A tryptophan in a loop, two residues along from an aspartate and flanked by helices, is the landmark of this site on a probable uroporphyrin-III C-methyltransferase from Actinomycetes. The binder is a 119-residue nanobody. All structures and binding outcomes here are computational estimates, and none has been measured.

Target sequence: MQPTVVRVARVADPAGPADGVRVLVERLWPRGTARTAVVLDGWYRGLAPSDELRTWYGHDPSRFAEFAERYRAELRETDRAAALDRLRELAAGGPVTLLTASGSPAISQAAVLAEVLTGEG

Starting nanobody: EVQLVESGGGLVQAGGSLRLSCAASGFTVSNYVMGWYRQAPGKQRVVVASIYRGGGTNYANSVKGRFTISRDNAKNTVYLQMNSLKPEDTAVYYCARILFFDSLDDQSWGQGTQVTVSS

The two are predicted to dock like this:
Amino acid sequence: MQPTVVRVARVADPAGPADGVRVLVERLWPRGTARTAVVLDGWYRGLAPSDELRTWYGHDPSRFAEFAERYRAELRETDRAAALDRLRELAAGGPVTLLTASGSPAISQAAVLAEVLTGEG
Amino acid sequence: EVQLVESGGGLVQAGGSLRLSCAASGFTVSNYVMGWYRQAPGKQRVVVASIYRGGGTNYANSVKGRFTISRDNAKNTVYLQMNSLKPEDTAVYYCARILFFDSLDDQSWGQGTQVTVSS
């Protein structure tokens, strides 16, 4: 038995050896961030929240609980299954860091996805 | 300009070994996830091995224990050591710089090298 280690970090945070595989979960490259400034192993575009959900949420803390429920529902859709399975395999093989452009990582989509990877198995 | 050039393919008897090489230019291989894919005739291109920036590796189940991905940063080159080859390993092998984990689009590919395993 080994614990699944999934961390959340901002794209601007320095990379460290404890990060393991660093992946971005966004539909678009973060605005105002140079590609060369980000240490990135991979990019999942299809696992990001829909544009509709992201725009509605706007990173409003009062909306996070509903955002998290709606994003979990999106992750259960069949067109996400293969990408989510591959991410689960990656996390089972070693540490994974989910990157976010959010100024408040604890209420980002990365935080919700980290809970999916560690809490719902 | 990003270029990937595979070499080392050929005809080999079952049970034999080959080492594939992927010489990269235009970027530093240790800064990216690099991988080997293969494509058998009429089939989709599938990943067989990956090496991450930190040196961690991942393998398709069909090749675990037989294939080893590695890199030589001084030569900017990625290798695939293939041991205990089977006829089912016959394919064109491609080196790739991998960025998108949920799409084959927008990857950087080499031209491929043929591996043929005869009984």

Numbering runs sequentially along each chain, with no antibody scheme, making those target residues W43 and D41. Each trial mutates the template, meaning the best nanobody so far.

## Trial 1: positions 53, 101 and 102

With R to A at position 53, F to Y at 101 and D to E at 102, predicted binding deteriorates relative to the template. CDR2 loses a positive charge, while CDR3 gains a hydroxyl and a longer acid. Neither design can be reliably placed on the target, so contacts offer no explanation. The starting design remains the template.

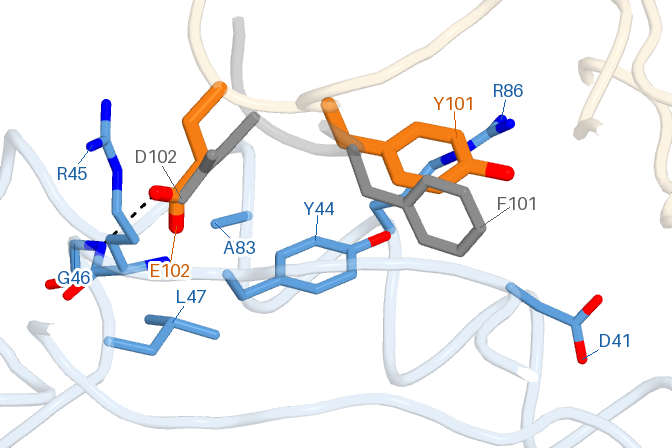
F to Y at 101 and D to E at 102, old side chains gray and new orange, with target D41, Y44, R45 and R86 in blue. In every panel, a dashed line is a polar contact in that particular model; some don't hold up in repeat predictions, and the text doesn't count them.

## Trial 2: positions 52, 100 and 102

The variant with Y to F at position 52, F to I at 100 and D to G at 102 is predicted to bind worse than the template. It removes a hydroxyl from CDR2 and a ring and a charge from CDR3. Its placement is also uncertain, leaving the cause unknown, and the mutations are dropped.

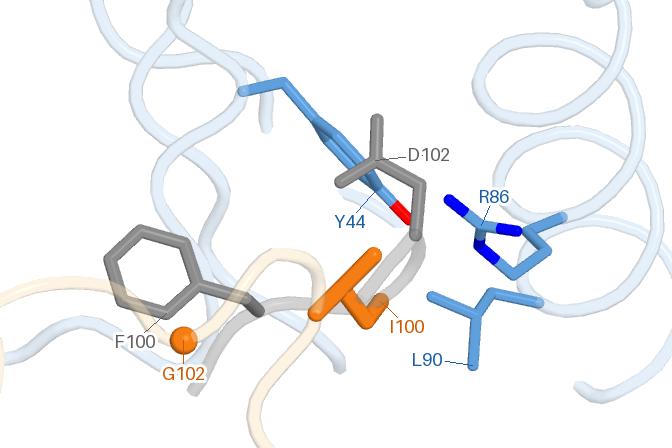
F to I at 100 and D to G at 102 near target Y44, R86 and L90, with the old binder laid onto the new pose.

## Trial 3: position 56

With G to R at position 56, affinity is estimated to be far higher than the template's. A well-defined complex now emerges, in which this CDR2 arginine hydrogen-bonds to the backbone of target L90 and G93 and rests against G93 and G94. Helix ends expose carbonyl oxygens that suit arginine's donor groups, so it probably anchors the nanobody there. This variant becomes the template.

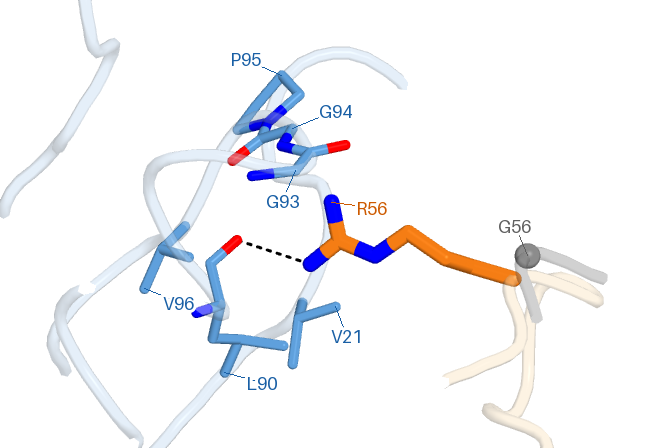
G to R at 56, with target V21, L90, G93 and G94.

## Trial 4: positions 101 and 103

Trying F to V at position 101 with S to D at 103 makes modelled binding drop sharply. In the template, binder F101 lies against target V23, D41, G42 and Y44 and pairs backbones with W43, while binder S103 only grazes target R45. The variant has no dependable placement, and neither mutation can be blamed alone. Both are discarded.

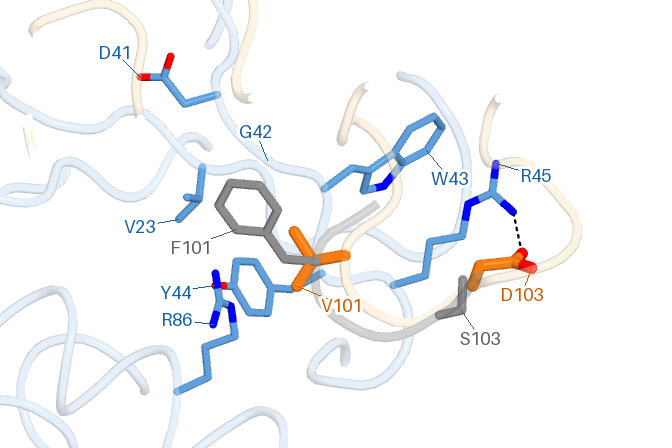
F to V at 101 and S to D at 103, with target V23, W43, Y44 and R45.

## Trial 5: positions 53 and 101

As for R to A at position 53 with F to V at 101, predicted binding suffers. Binder R53 contacts target V39 and forms a salt bridge with D41, whereas alanine offers just a hydrogen bond from its backbone to D41. Binder V101 touches only target W43. New contacts from binder Y32 to target R35 and binder Y52 to target D41 apparently fail to compensate, and the template stands.

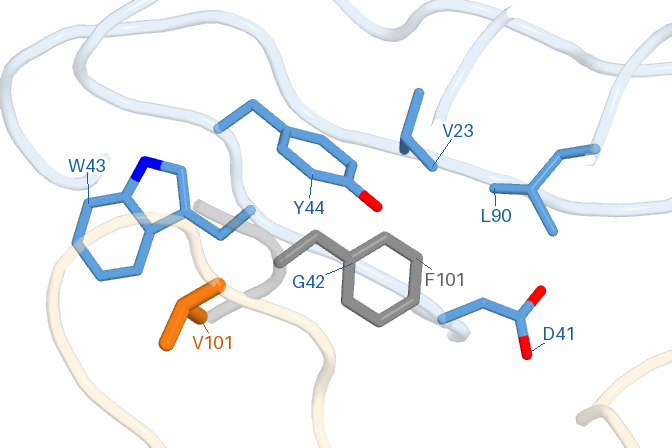
F to V at 101, with target V23, D41, W43 and Y44.

## Trial 6: position 53

In this binder, R to A at position 53 alone greatly reduces predicted binding. The complex is no longer well defined, suggesting that the salt bridge to target D41 and contact with V39 matter to this template, despite the like charge of target R22 nearby. The same mutation costs less alongside valine at 101, so their effects appear interdependent. Arginine stays.

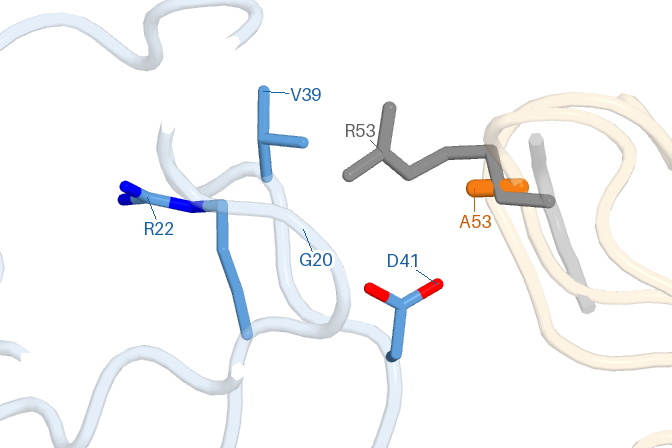
R to A at 53, with target R22, V39 and D41.

## Trial 7: positions 31, 98 and 107

With N to S at position 31, I to Y at 98 and Q to I at 107, computed binding deteriorates. Of these, only I98 touches the target, lightly at D41, and no replacement makes a lasting contact. The harm may be indirect: binder L99 loses its backbone pairing and packing with target W43, and binder R53 its packing with target D41, although binder R56 gains a hydrogen bond to target G94. None is kept.

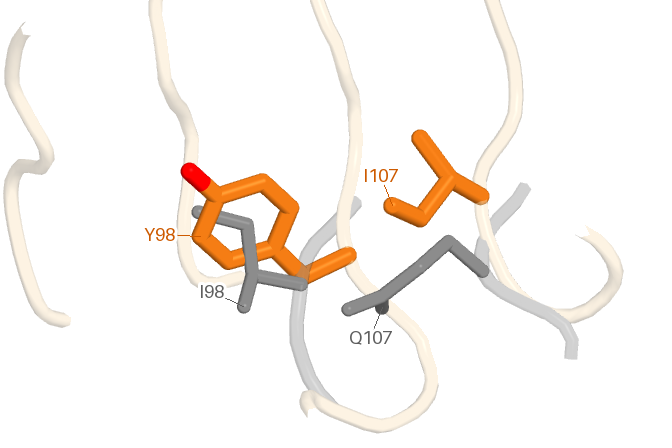
I to Y at 98 and Q to I at 107, with no target residue close enough to draw.

## Trial 8: positions 58 and 101

The variant with N to D at position 58 and F to V at 101 is predicted to bind far worse than the template. Binder D58 merely brushes target L90. Valine retains the backbone bond to target W43 and contact with Y44, but loses V23, D41 and G42. That smaller footprint plausibly contributes, though it is not isolated. The template is unchanged.

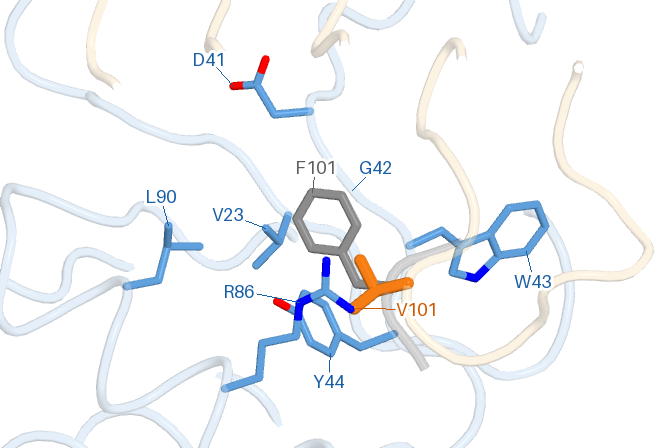
F to V at 101, with target V23, G42, W43 and Y44.

## Trial 9: positions 33 and 103

With V to N at position 33 and S to Y at 103, estimated affinity is far lower than the template's. Binder V33 in CDR1 sits against target D41, and binder S103 at the edge of target R45. Added polarity at one or bulk at the other could disturb the fit, but the variant's placement is too uncertain to tell. Both are dropped.

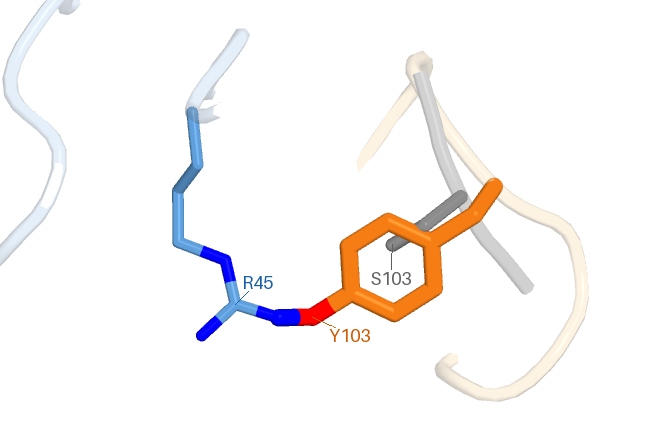
S to Y at 103, with target R45.

## Trial 10: positions 98 and 104

Trying I to L at position 98 with L to N at 104 lowers modelled binding. Binder L98 skims target D41, as isoleucine does, and also R86, while position 104 makes no persistent contact either way. These small differences do not explain the loss, and the template stays.

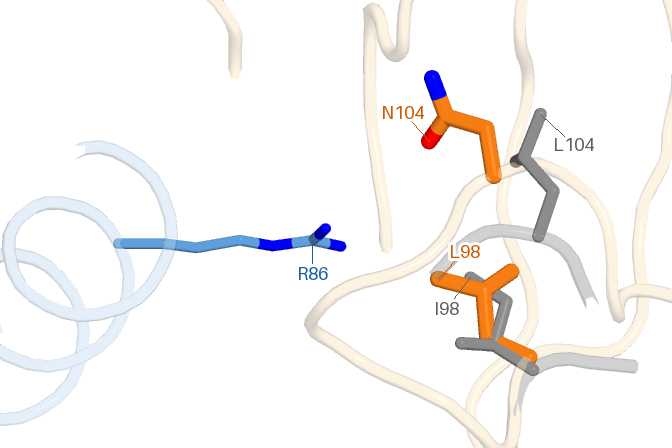
I to L at 98 and L to N at 104, with target R86.

## Trial 11: positions 58 and 104

As for N to D at position 58 with L to R at 104, predicted binding improves. Their own contacts hardly explain it: binder D58 grazes target L90, and binder R104 approaches the like-charged target R86.

The benefit may come from resettling elsewhere. Binder R56 and F101 both gain contact with target L90, although R56 loses its hydrogen bond to target G93. The backbone of binder R53 now bonds to target D41. Both mutations enter the template.

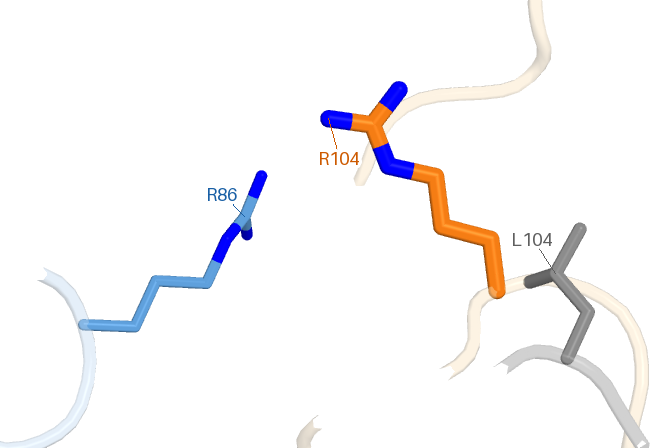
L to R at 104, with target R86.

## Trial 12: positions 29, 53 and 101

In this binder, V to F at position 29, R to A at 53 and F to V at 101 together boost predicted binding. Position 29 has no stable target contact before or after. Binder A53 gives up packing with target V39 and D41 but keeps its backbone bond to D41. Binder V101 trades broad packing for light touches on target W43, R45 and R86, and binder L99 and F100 also lose contacts with target W43.

In exchange, binder N31 in CDR1 gains hydrogen bonds to target R35, T36 and V38. F29 might reshape that loop, and R53 may be more dispensable now that the template shows no salt bridge there, but neither idea is tested alone. All three are carried forward.

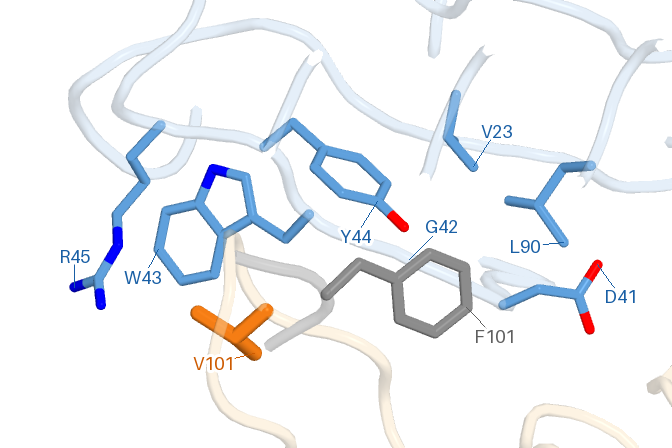
F to V at 101, with target W43, Y44, R45 and L90.

## Trial 13: position 31

With N to L at position 31, computed binding deteriorates severely. Leucine keeps the main-chain bonds to target R35 and L40 and even extends packing to R35 and T36, but it cannot reproduce the amide's hydrogen bonds to the backbone of target T36 and V38. Covering those polar groups without a partner probably costs more than the packing returns. Asparagine stays.

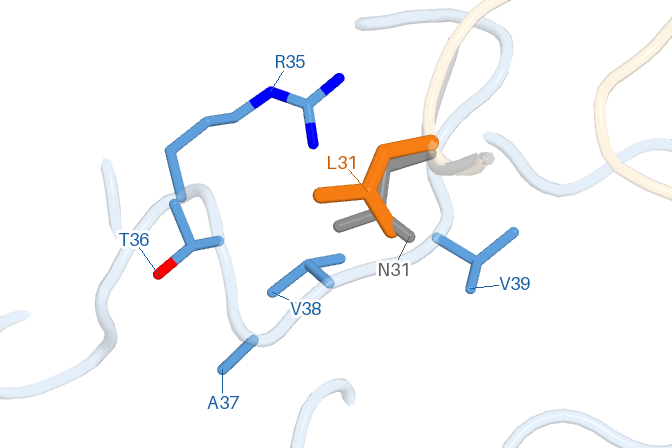
N to L at 31, with target R35, T36, V38 and V39.

## Trial 14: positions 100 and 107

The variant with F to L at position 100 and Q to I at 107 is predicted to bind better than the template. Leucine preserves backbone pairing with target D41 and W43 and adds packing against D41 and L90, while position 107 still makes no lasting contact. Leucine is thus the likelier contributor, though not isolated.

The gain comes despite lost backbone bonds from binder N31 to target R35 and binder D102 to target W43, and lost contact between binder L99 and target D41. Both mutations join the template.

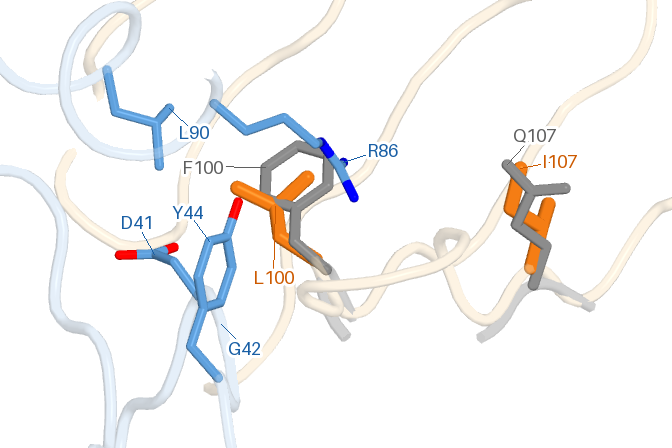
F to L at 100 and Q to I at 107, with target D41, Y44 and L90.

## Trial 15: position 100

With L to V at position 100, affinity is estimated to be far below the template's. The nanobody no longer docks reliably. Valine is shorter and branches nearer the backbone, so it may fail to span target D41 and L90 as leucine does. Leucine is retained.

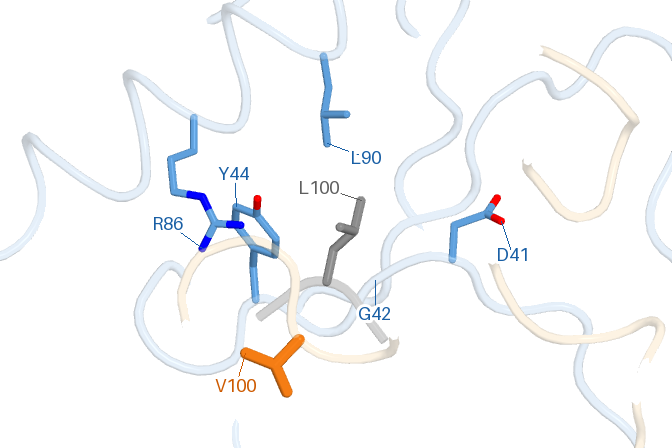
L to V at 100 near target D41, Y44 and L90, with the variant laid onto the template's pose.

## Trial 16: positions 100 and 102

Trying L to V at position 100 with D to N at 102 makes modelled binding fall steeply. Valine contacts target Y44 and R86 instead of D41 and L90, pairing backbones only with W43. Binder N102 keeps aspartate's hydrogen bond to target G46 and gains backbone pairing with W43, but loses packing with Y44 and A83. Valine's showing alone makes it the main suspect. Neither is kept.

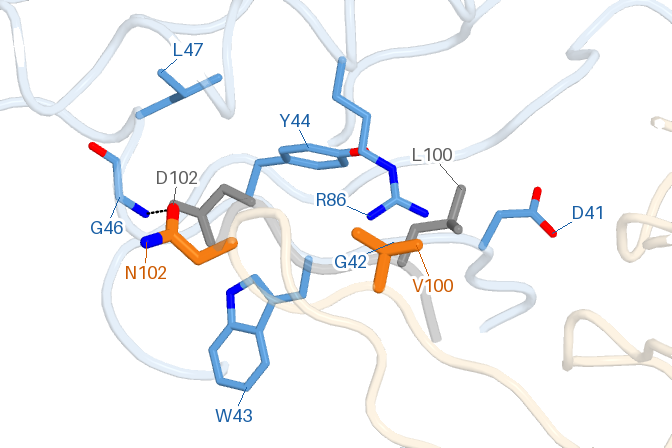
L to V at 100 and D to N at 102, with target D41, W43, Y44, G46 and R86.

## What the predictions favor

The best design comes from trial 14 and is predicted to bind far better than the start, in a confidently modelled complex. Its new residues are F29, A53, R56, D58, L100, V101, R104 and I107.

Final nanobody: EVQLVESGGGLVQAGGSLRLSCAASGFTFSNYVMGWYRQAPGKQRVVVASIYAGGRTDYANSVKGRFTISRDNAKNTVYLQMNSLKPEDTAVYYCARILLVDSRDDISWGQGTQVTVSS

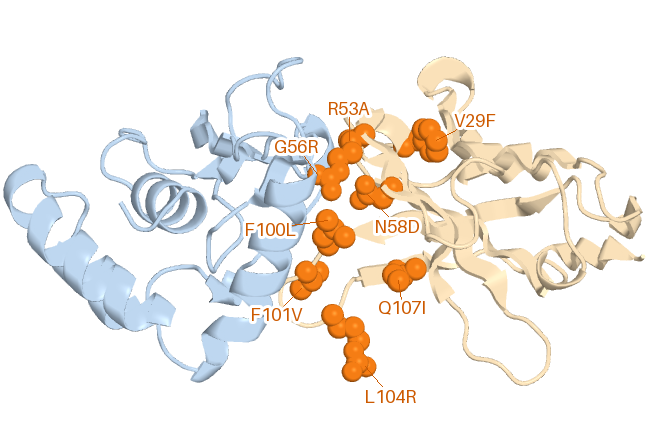
The whole final complex, target pale blue and binder pale orange, with side chains that differ from the start as orange spheres.

The predictions favor a binder that satisfies the target's exposed backbone. Single mutations support arginine at 56 for the helix end at target L90 and G93, asparagine at 31 for the backbone of target T36 and V38, and leucine at 100, which reaches target L90 while its main chain pairs with D41 and W43.

Other preferences rest on contacts alone. Binder V33, Y52 and A53 surround target D41, binder L99 covers target L40 and G42, binder D102 bonds to the backbone of target G46, and binder D105 forms a salt bridge with target R86.

The predictions argue against glycine at 56, leucine at 31 and valine at 100. Alanine at 53 and valine at 101 appear in an improvement only together, alongside F29, D58 and R104, so avoid shrinking those side chains outside that setting.